# Mutational analysis of a nanobody against a hexapeptide-repeat transferase

The nanobody covered a surface of mixed character on its target, a hexapeptide-repeat transferase from Bacillota. A helix presented methionines and a glycine among polar side chains, while the neighbouring loops carried both basic and acidic residues.

Target sequence: MPGVLGVIGIVGTGGHAKVVVDIFNRRGRGGFVFFDSNPPSIDRSYFHGPVHYDSPENLSSFIHLVEGWHVAIGDPAQRKNKLEQIMGMGAKLLSAIHDGSIIADDAIIGDGTAIMAGAVINPCTNIGRGCIINTAAGVDHDCQISDYVNIGPGCRLAGGVHIGKLTNLGLGAVVIPGIRIGRNCIIGAGAAVIFDIPDNSVAVGVPARIIKTKSNP

Starting nanobody (VHH) sequence: QVQLVESGGGMVQPGGSLRLSCAASGFSVEDYVMHWVRRAPGKGPEWVSTIDDDEGDTNYADSVEGRFTISRDNAKNTLYLQMNSLKPEDTALYYCAKGPRNSGRTSEYYWGQGTQVTVSS

Predicted complex (target, then binder):
């Protein structure tokens, strides 16, 4: 059964979801149905539209009734979990791309990705599915950004940078050309990454140093 | 053409085990996100499990985590679902679904015909 024209399913109603809704509104894509783990806590002064628990039954019943879906959850692992759930049921995924971003014509942007105001994506760069390229972040030429990556506000990635799945770059982190950052890493706010970072690392500082290892998600 | 053929369903008592298979043709299972989905009588589809297209990371619905295991054999081009500690509420038609390719640019889906699993005393 085809979806209702102009109605978008949004999973998550936190602070990140406010920005996602703003993006869709600016693009003339109003009309939302929201799904959250705790609907009574939703900020109704901002979120306008029906709200449901994000139970499997509720998500399933709406999968084909809405025009498309966006998972508006900041945490990469939780976003991946919900996105795979709705993908598994056949959801059409929508990217949320701010009209104030600048994206090279040949850049590839995976489904379900959010690209915020002032972000710049340069030529020959690939952005995976379910990513967040946050406010004013710069991703230069020939970058490879894997699925479910967060590039924090104001981050600057030089050319040829590779970022592994589920990695989170904190606010204002900078990465020099050709660096490879592994999967499931946390790069601290303001960190200067000048060496490759292995999988499952937490790295902070100027220059960035590994301070601990994470468990796989 | 893409084809997905599920098998291995049947009747089993509570606490029992079954292993479902999904033989794929027309594509390589290692290149795509693959899912198991089930549909109980009178209900809509329910996501069960996902194995992703790169490193084979797996994910499970809360209702089955710890009991079910998704896997694939790339040489046989086959997806599996090992189901242990089965409960009556696991009774459903189980089918596999082909999701998007690695680093997904599309949401195209293909579904198999399903294999029936019935858990009853």

All structures and mutational effects were computed, not measured by experiment. Residues were numbered sequentially along each chain rather than by an antibody scheme, and CDR1 to CDR3 denote the nanobody's variable loops. Each trial mutated the working design, meaning the best variant up to that point, and was compared with it.

## 1. Ser103Glu and Ser107Trp

The CDR3 mutations Ser103Glu and Ser107Trp together weakened the modelled interaction. Neither serine had held a consistent contact with the target, and the variant could not be placed reliably. The added charge or bulk may have disturbed the loop, but the two effects could not be separated. The starting sequence remained the working design.

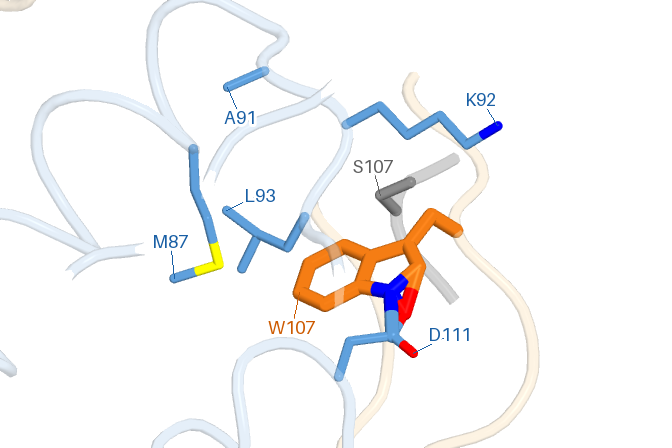
Ser107Trp near target Met87, Ala91, Lys92, Leu93 and Asp111, with the old side chain in gray, the new one in orange and target residues in blue. These views use one predicted model apiece and draw its polar contacts as dashes; some don't hold up in repeat predictions, and the text doesn't count them.

## 2. Asp54Tyr

With Asp54Tyr in CDR2, the nanobody was much less likely to bind, by the model. The aspartate had only grazed target Lys165, yet no dependable arrangement of the complex emerged with tyrosine. A small acid plausibly suited this basic neighbourhood better than a large neutral ring.

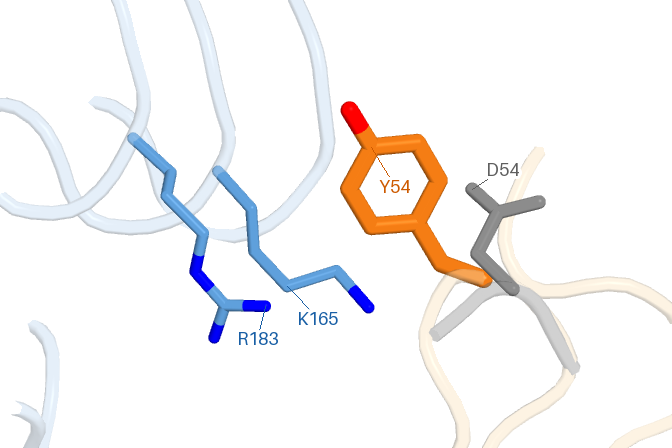
Asp54Tyr, laid onto the earlier design's pose, beside target Lys165 and Arg183.

## 3. Arg105Tyr

Computed binding fell sharply with Arg105Tyr in CDR3. The arginine had made only marginal contact with target Asp111, and the variant's position on the target was uncertain. So faint an original contact did not explain the size of the loss.

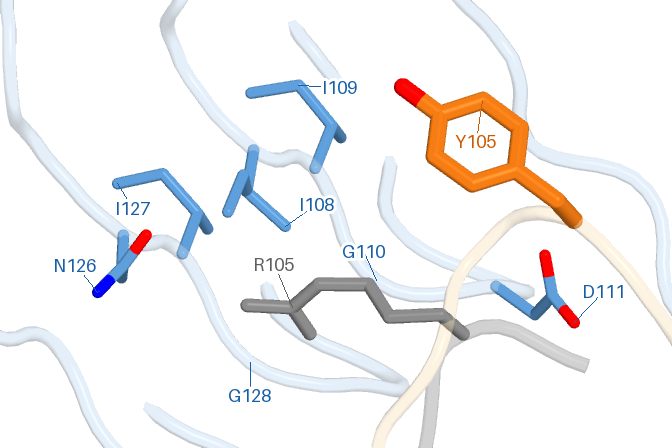
Arg105Tyr, superimposed on the earlier design's pose, near target Ile108 to Asp111 and Asn126 to Gly128.

## 4. Pro100Asp

Pro100Asp in CDR3 left computed binding essentially unchanged and was not adopted. The proline had rested against target Met87, whereas the aspartate just reached target Arg129. Either the proline's packing mattered little in this design, or a weak electrostatic attraction compensated for its loss.

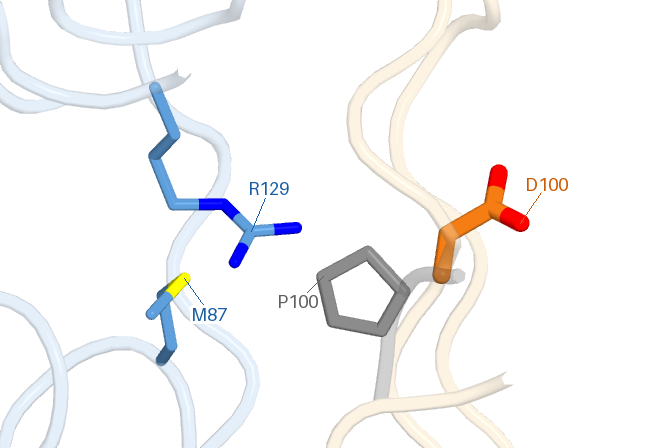
Pro100Asp with target Met87 and Arg129.

## 5. Ser107Leu

The CDR3 variant Ser107Leu underperformed heavily in silico. The serine had no persistent target contact to lose, but the leucine variant lacked a reliable binding mode. Since the earlier variant carrying tryptophan here had also fared worse, the loop may have depended on a small or polar residue at this position.

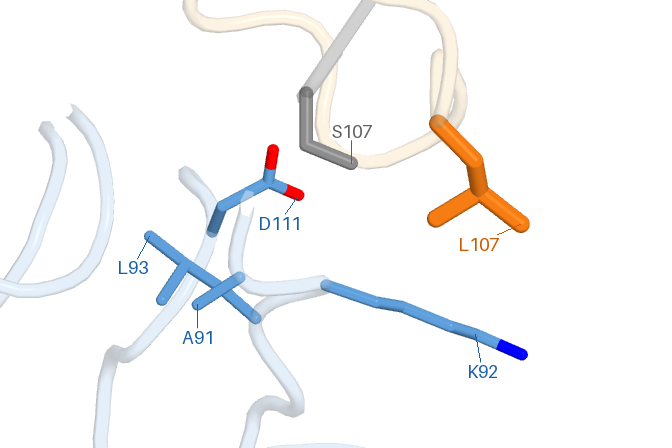
Ser107Leu near target Ala91, Lys92, Leu93 and Asp111.

## 6. Asp57Tyr

Asp57Tyr in CDR2 made the modelled interaction much weaker. The aspartate had formed a salt bridge with target Arg183, and the mutant could not be positioned with confidence. Tyrosine cannot supply the negative charge for such a pairing, which probably contributed to the decline.

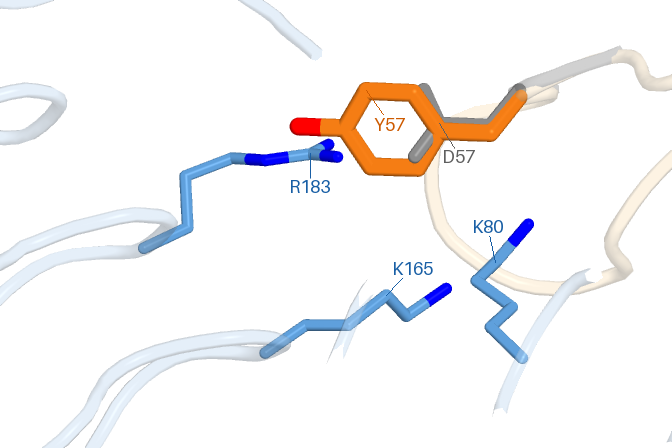
Asp57Tyr, overlaid on the earlier design's pose, with target Lys80, Lys165 and Arg183.

## 7. Asn102Lys

Computed binding rose sharply with Asn102Lys in CDR3, and this variant became the working design. Like the asparagine, the lysine only brushed target Arg129, so its own contacts did not explain the gain. The new interactions appeared in CDR2, where binder Asp52 formed a salt bridge with target Lys80, and binder Asp54 gained packing and a backbone hydrogen bond with target Lys165. The mutation may have acted indirectly, by altering how the nanobody was seated.

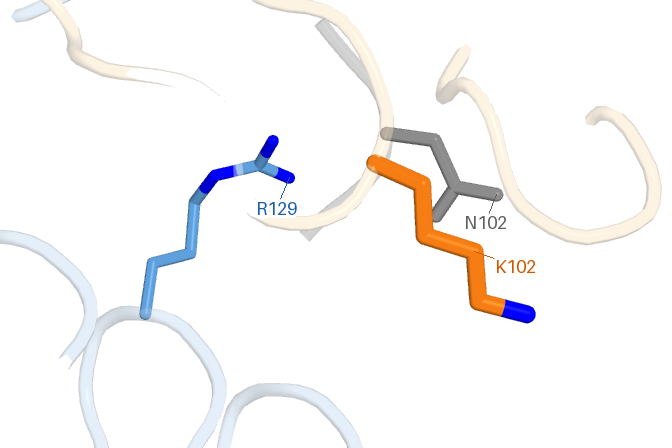
Asn102Lys beside target Arg129.

## 8. Thr50His and Glu55Tyr

Combining Thr50His and Glu55Tyr in CDR2 made binding far less likely, by the model. Binder Thr50 had packed against target Glu84, while binder Glu55 had paired with target Arg183 despite lying near the like charge of target Asp199. No trustworthy complex was obtained for the variant. Crowding at position 50 and loss of the salt bridge were both possible causes, which this trial could not distinguish.

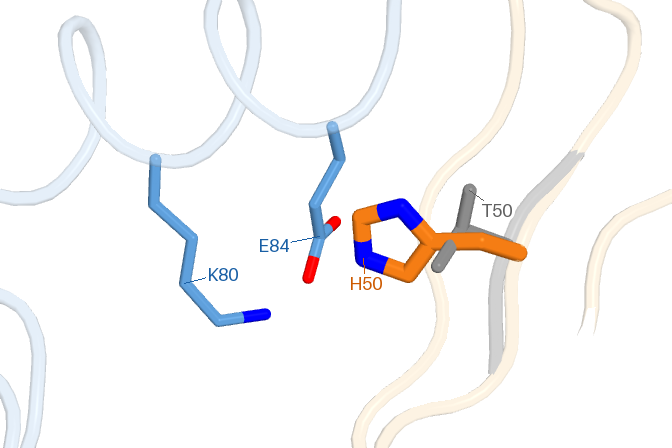
Thr50His, laid onto the earlier design's pose, near target Lys80 and Glu84.

## 9. Asp53Trp

The modelled interaction became much weaker with Asp53Trp in CDR2. The aspartate had formed a salt bridge with target Arg129 while sitting close to the acidic target Asp147; the tryptophan simply lay against Asp147. Binder Asp52 lost its bridge to target Lys80 and now lay near target Asp147, and binder Asp54 lost its packing and hydrogen bond with target Lys165. New contacts from binder Val37 to target Gly88 and from binder Asp54 to target Arg183 apparently did not compensate.

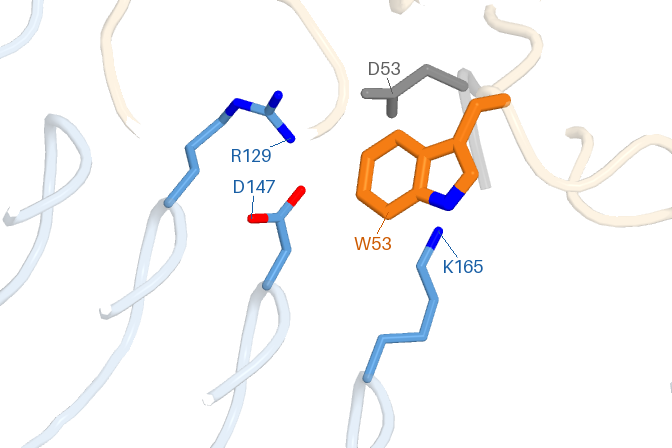
Asp53Trp among target Arg129, Asp147 and Lys165.

## 10. Gly99Tyr

The CDR3 variant Gly99Tyr outperformed the working design in silico and replaced it. Where glycine had made no lasting contact, tyrosine packed against target Met87 and Arg129 and hydrogen-bonded to the backbone of target Ala91. Its ring and hydroxyl seemed well matched to a site offering both nonpolar surface and exposed backbone.

Elsewhere, binder Val33 met target Met87, binder Pro100 gained a backbone hydrogen bond with target Arg129, and binder Asp54 exchanged its hydrogen bond with target Lys165 for a salt bridge. The losses included the bridge from binder Asp53 to target Arg129.

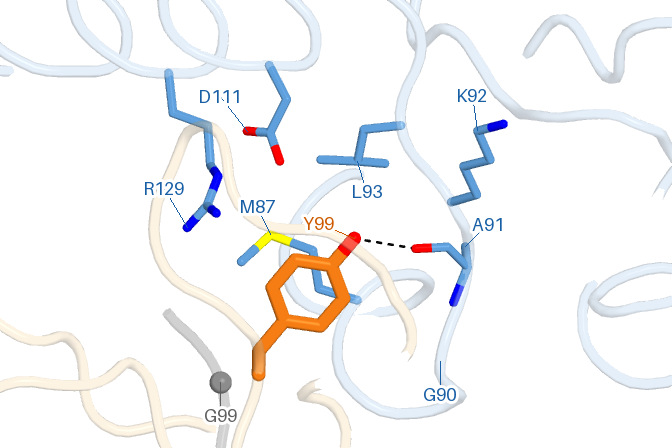
Gly99Tyr with target Met87, Gly90 to Leu93, Asp111 and Arg129.

## 11. Pro100Ser and Lys102Trp

Pro100Ser and Lys102Trp, both in CDR3, together sent computed binding steeply down. Serine preserved the proline's backbone hydrogen bond with target Arg129. In the working design, binder Lys102 by now packed against target Arg129 and Asp147, formed a salt bridge with the latter and shared a main-chain hydrogen bond with target Asp111. Tryptophan instead lay against target Gly110 and Gly128, and binder Glu55 lost its bridge to target Arg183. Loss of the lysine's contacts was the likelier cause, although neither mutation was tested alone.

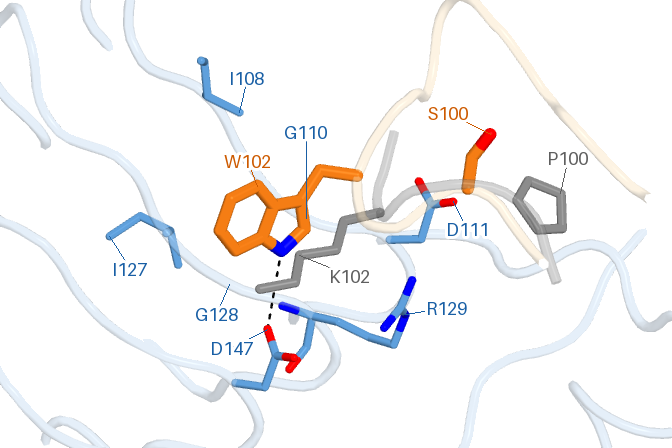
Lys102Trp and Pro100Ser near target Gly110, Asp111, Gly128, Arg129 and Asp147.

## 12. Glu55Gly and Arg105Gly

With Glu55Gly in CDR2 and Arg105Gly in CDR3, the modelled interaction grew stronger, and both were carried forward. Position 55 gave up its salt bridge with target Arg183 for a glancing contact, while position 105 had no stable partner before or after. Binder Asp54 returned from a salt bridge to a backbone hydrogen bond with target Lys165. These contacts did not account for the gain. Glycine may have relaxed either loop, but neither mutation could be credited individually.

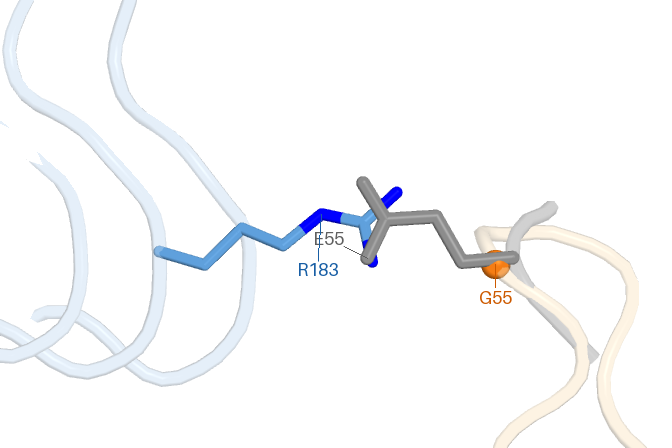
Glu55Gly beside target Arg183.

## 13. Thr50Phe and Asp54Lys

The CDR2 pair Thr50Phe and Asp54Lys underperformed by a wide margin in silico. Binder Thr50 had rested on target Glu84, and binder Asp54 had engaged target Lys165 while forming a salt bridge with target Arg183. The variant's placement was unresolved. Lysine would bring positive charge to these basic residues, and phenylalanine could crowd the target helix, so either might have been responsible.

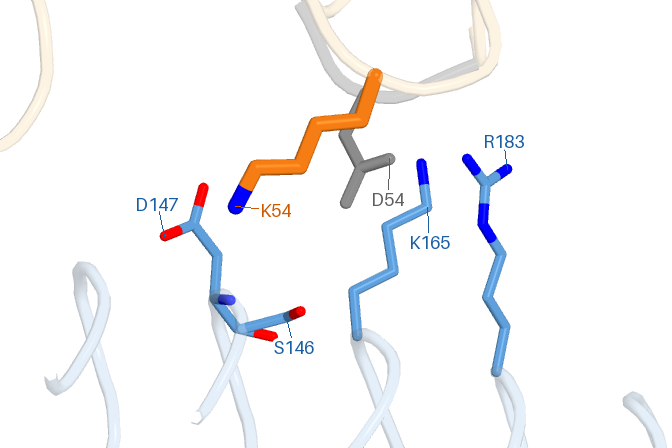
Asp54Lys, superimposed on the earlier design's pose, with target Ser146, Asp147, Lys165 and Arg183.

## 14. Tyr109Gln

By the model, Tyr109Gln in CDR3 left the nanobody much less likely to bind. The tyrosine had covered target Gly88, Met89 and Gly90 and hydrogen-bonded to the backbone of Gly88. Glutamine bonded to the backbone of target Met87 but supplied none of that packing, and binder Lys102 lost its contacts with target Arg129 and Asp147. Glycines leave the main chain accessible to a flat ring, and a hydrogen bond alone appeared to be a poor substitute.

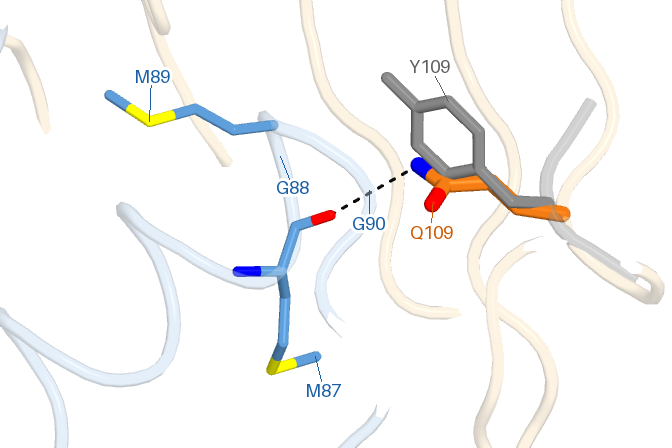
Tyr109Gln with target Met87, Gly88, Met89 and Gly90.

## 15. Tyr99Trp and Lys102Ser

Computed binding dropped greatly when Tyr99Trp and Lys102Ser were combined in CDR3. Tryptophan still touched target Met87 and Arg129, but met target Leu83 and Glu84 in place of Ala91 and Leu93, losing the backbone hydrogen bond. Serine retained contact with target Arg129, but offered target Asp147 a hydrogen bond instead of a salt bridge and lost the link to target Asp111. Binder Val33 and His35 also lost their packing against target Met87. Both the larger ring and the missing charge may have contributed.

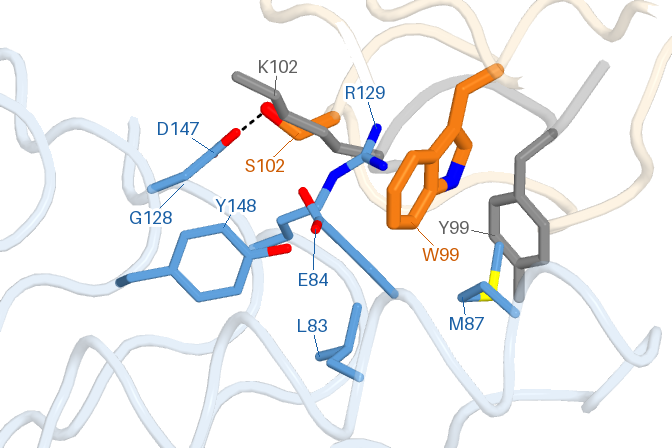
Tyr99Trp and Lys102Ser near target Leu83, Glu84, Met87, Arg129 and Asp147.

## 16. Asp54Leu

Asp54Leu in CDR2 weakened the modelled interaction. Leucine kept the packing and backbone hydrogen bond with target Lys165 and added contact with target Asp147, but could not form the salt bridge with target Arg183. In line with the tyrosine and lysine variants, this suggested that negative charge was worth more here than extra nonpolar contact.

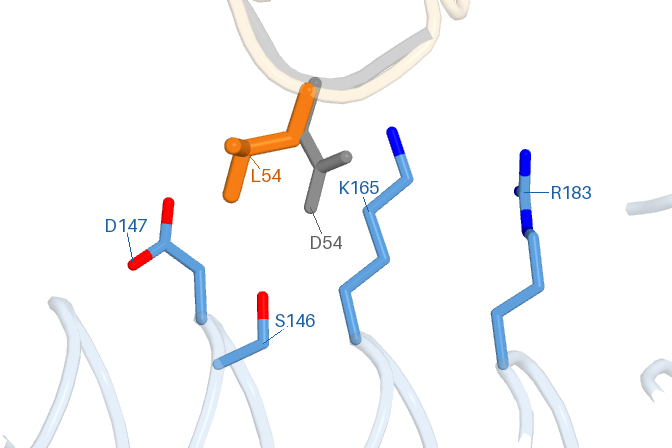
Asp54Leu among target Ser146, Asp147, Lys165 and Arg183.

## 17. Thr50His

On its own, Thr50His in CDR2 underperformed severely in silico. The threonine had sat against target Glu84, whereas the histidine variant yielded no well-defined complex. This mutation could therefore have been sufficient to cause the decline in trial 8, although the background differed. Together with the phenylalanine variant, it suggested that there was little room for a ring at this position.

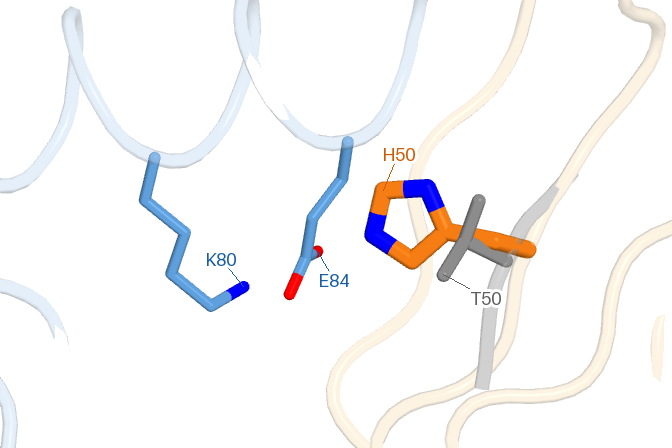
Thr50His, overlaid on the earlier design's pose, beside target Lys80 and Glu84.

## The final design and the preferences of the target

The best design was that of trial 12, which carried Glu55Gly, Gly99Tyr, Asn102Lys and Arg105Gly. It far outperformed the starting nanobody in silico, and its interface was predicted with confidence.

Final sequence: QVQLVESGGGMVQPGGSLRLSCAASGFSVEDYVMHWVRRAPGKGPEWVSTIDDDGGDTNYADSVEGRFTISRDNAKNTLYLQMNSLKPEDTALYYCAKYPRKSGGTSEYYWGQGTQVTVSS

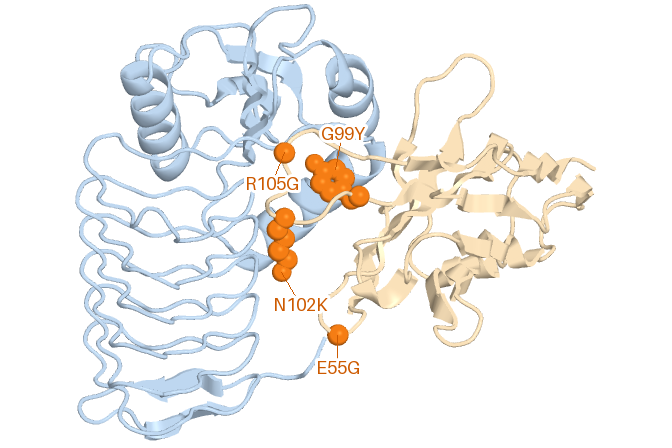
The whole final complex, with the target in pale blue, the binder in pale orange and the side chains that differ from the start as orange spheres.

Around the target helix, the predictions favored close packing combined with hydrogen bonds to exposed backbone. Binder Tyr99 provided both at target Met87, Ala91 and Leu93, as did binder Tyr109 at target Gly88 to Gly90. Binder Val33, His35, Val37 and Trp47 also packed on the helix, and binder Asn59 hydrogen-bonded to target Asn81 and Glu84, although these positions were never varied. Against target Glu84, the compact threonine was preferred at binder position 50.

On the charged surface, the predictions favored local complementarity. Binder aspartates 52, 54 and 57 faced the basic patch of target Lys80, Lys165 and Arg183. Binder Lys102 paired with target Asp147, while binder positions 100 and 101 held target Arg129 through backbone hydrogen bonds. Not every salt bridge was needed, since the best design dispensed with that of binder Glu55.

The predictions disfavored rings at binder position 50, large neutral replacements for aspartates 53, 54 and 57, tyrosine at 105, bulky hydrophobic residues at 107 and glutamine in place of the ring at 109. Variants that replaced Lys102 also fared poorly, though always alongside another mutation. Overall, they favored a binder with tyrosines at 99 and 109, a lysine at 102, a small residue at 50 and short acidic side chains in CDR2.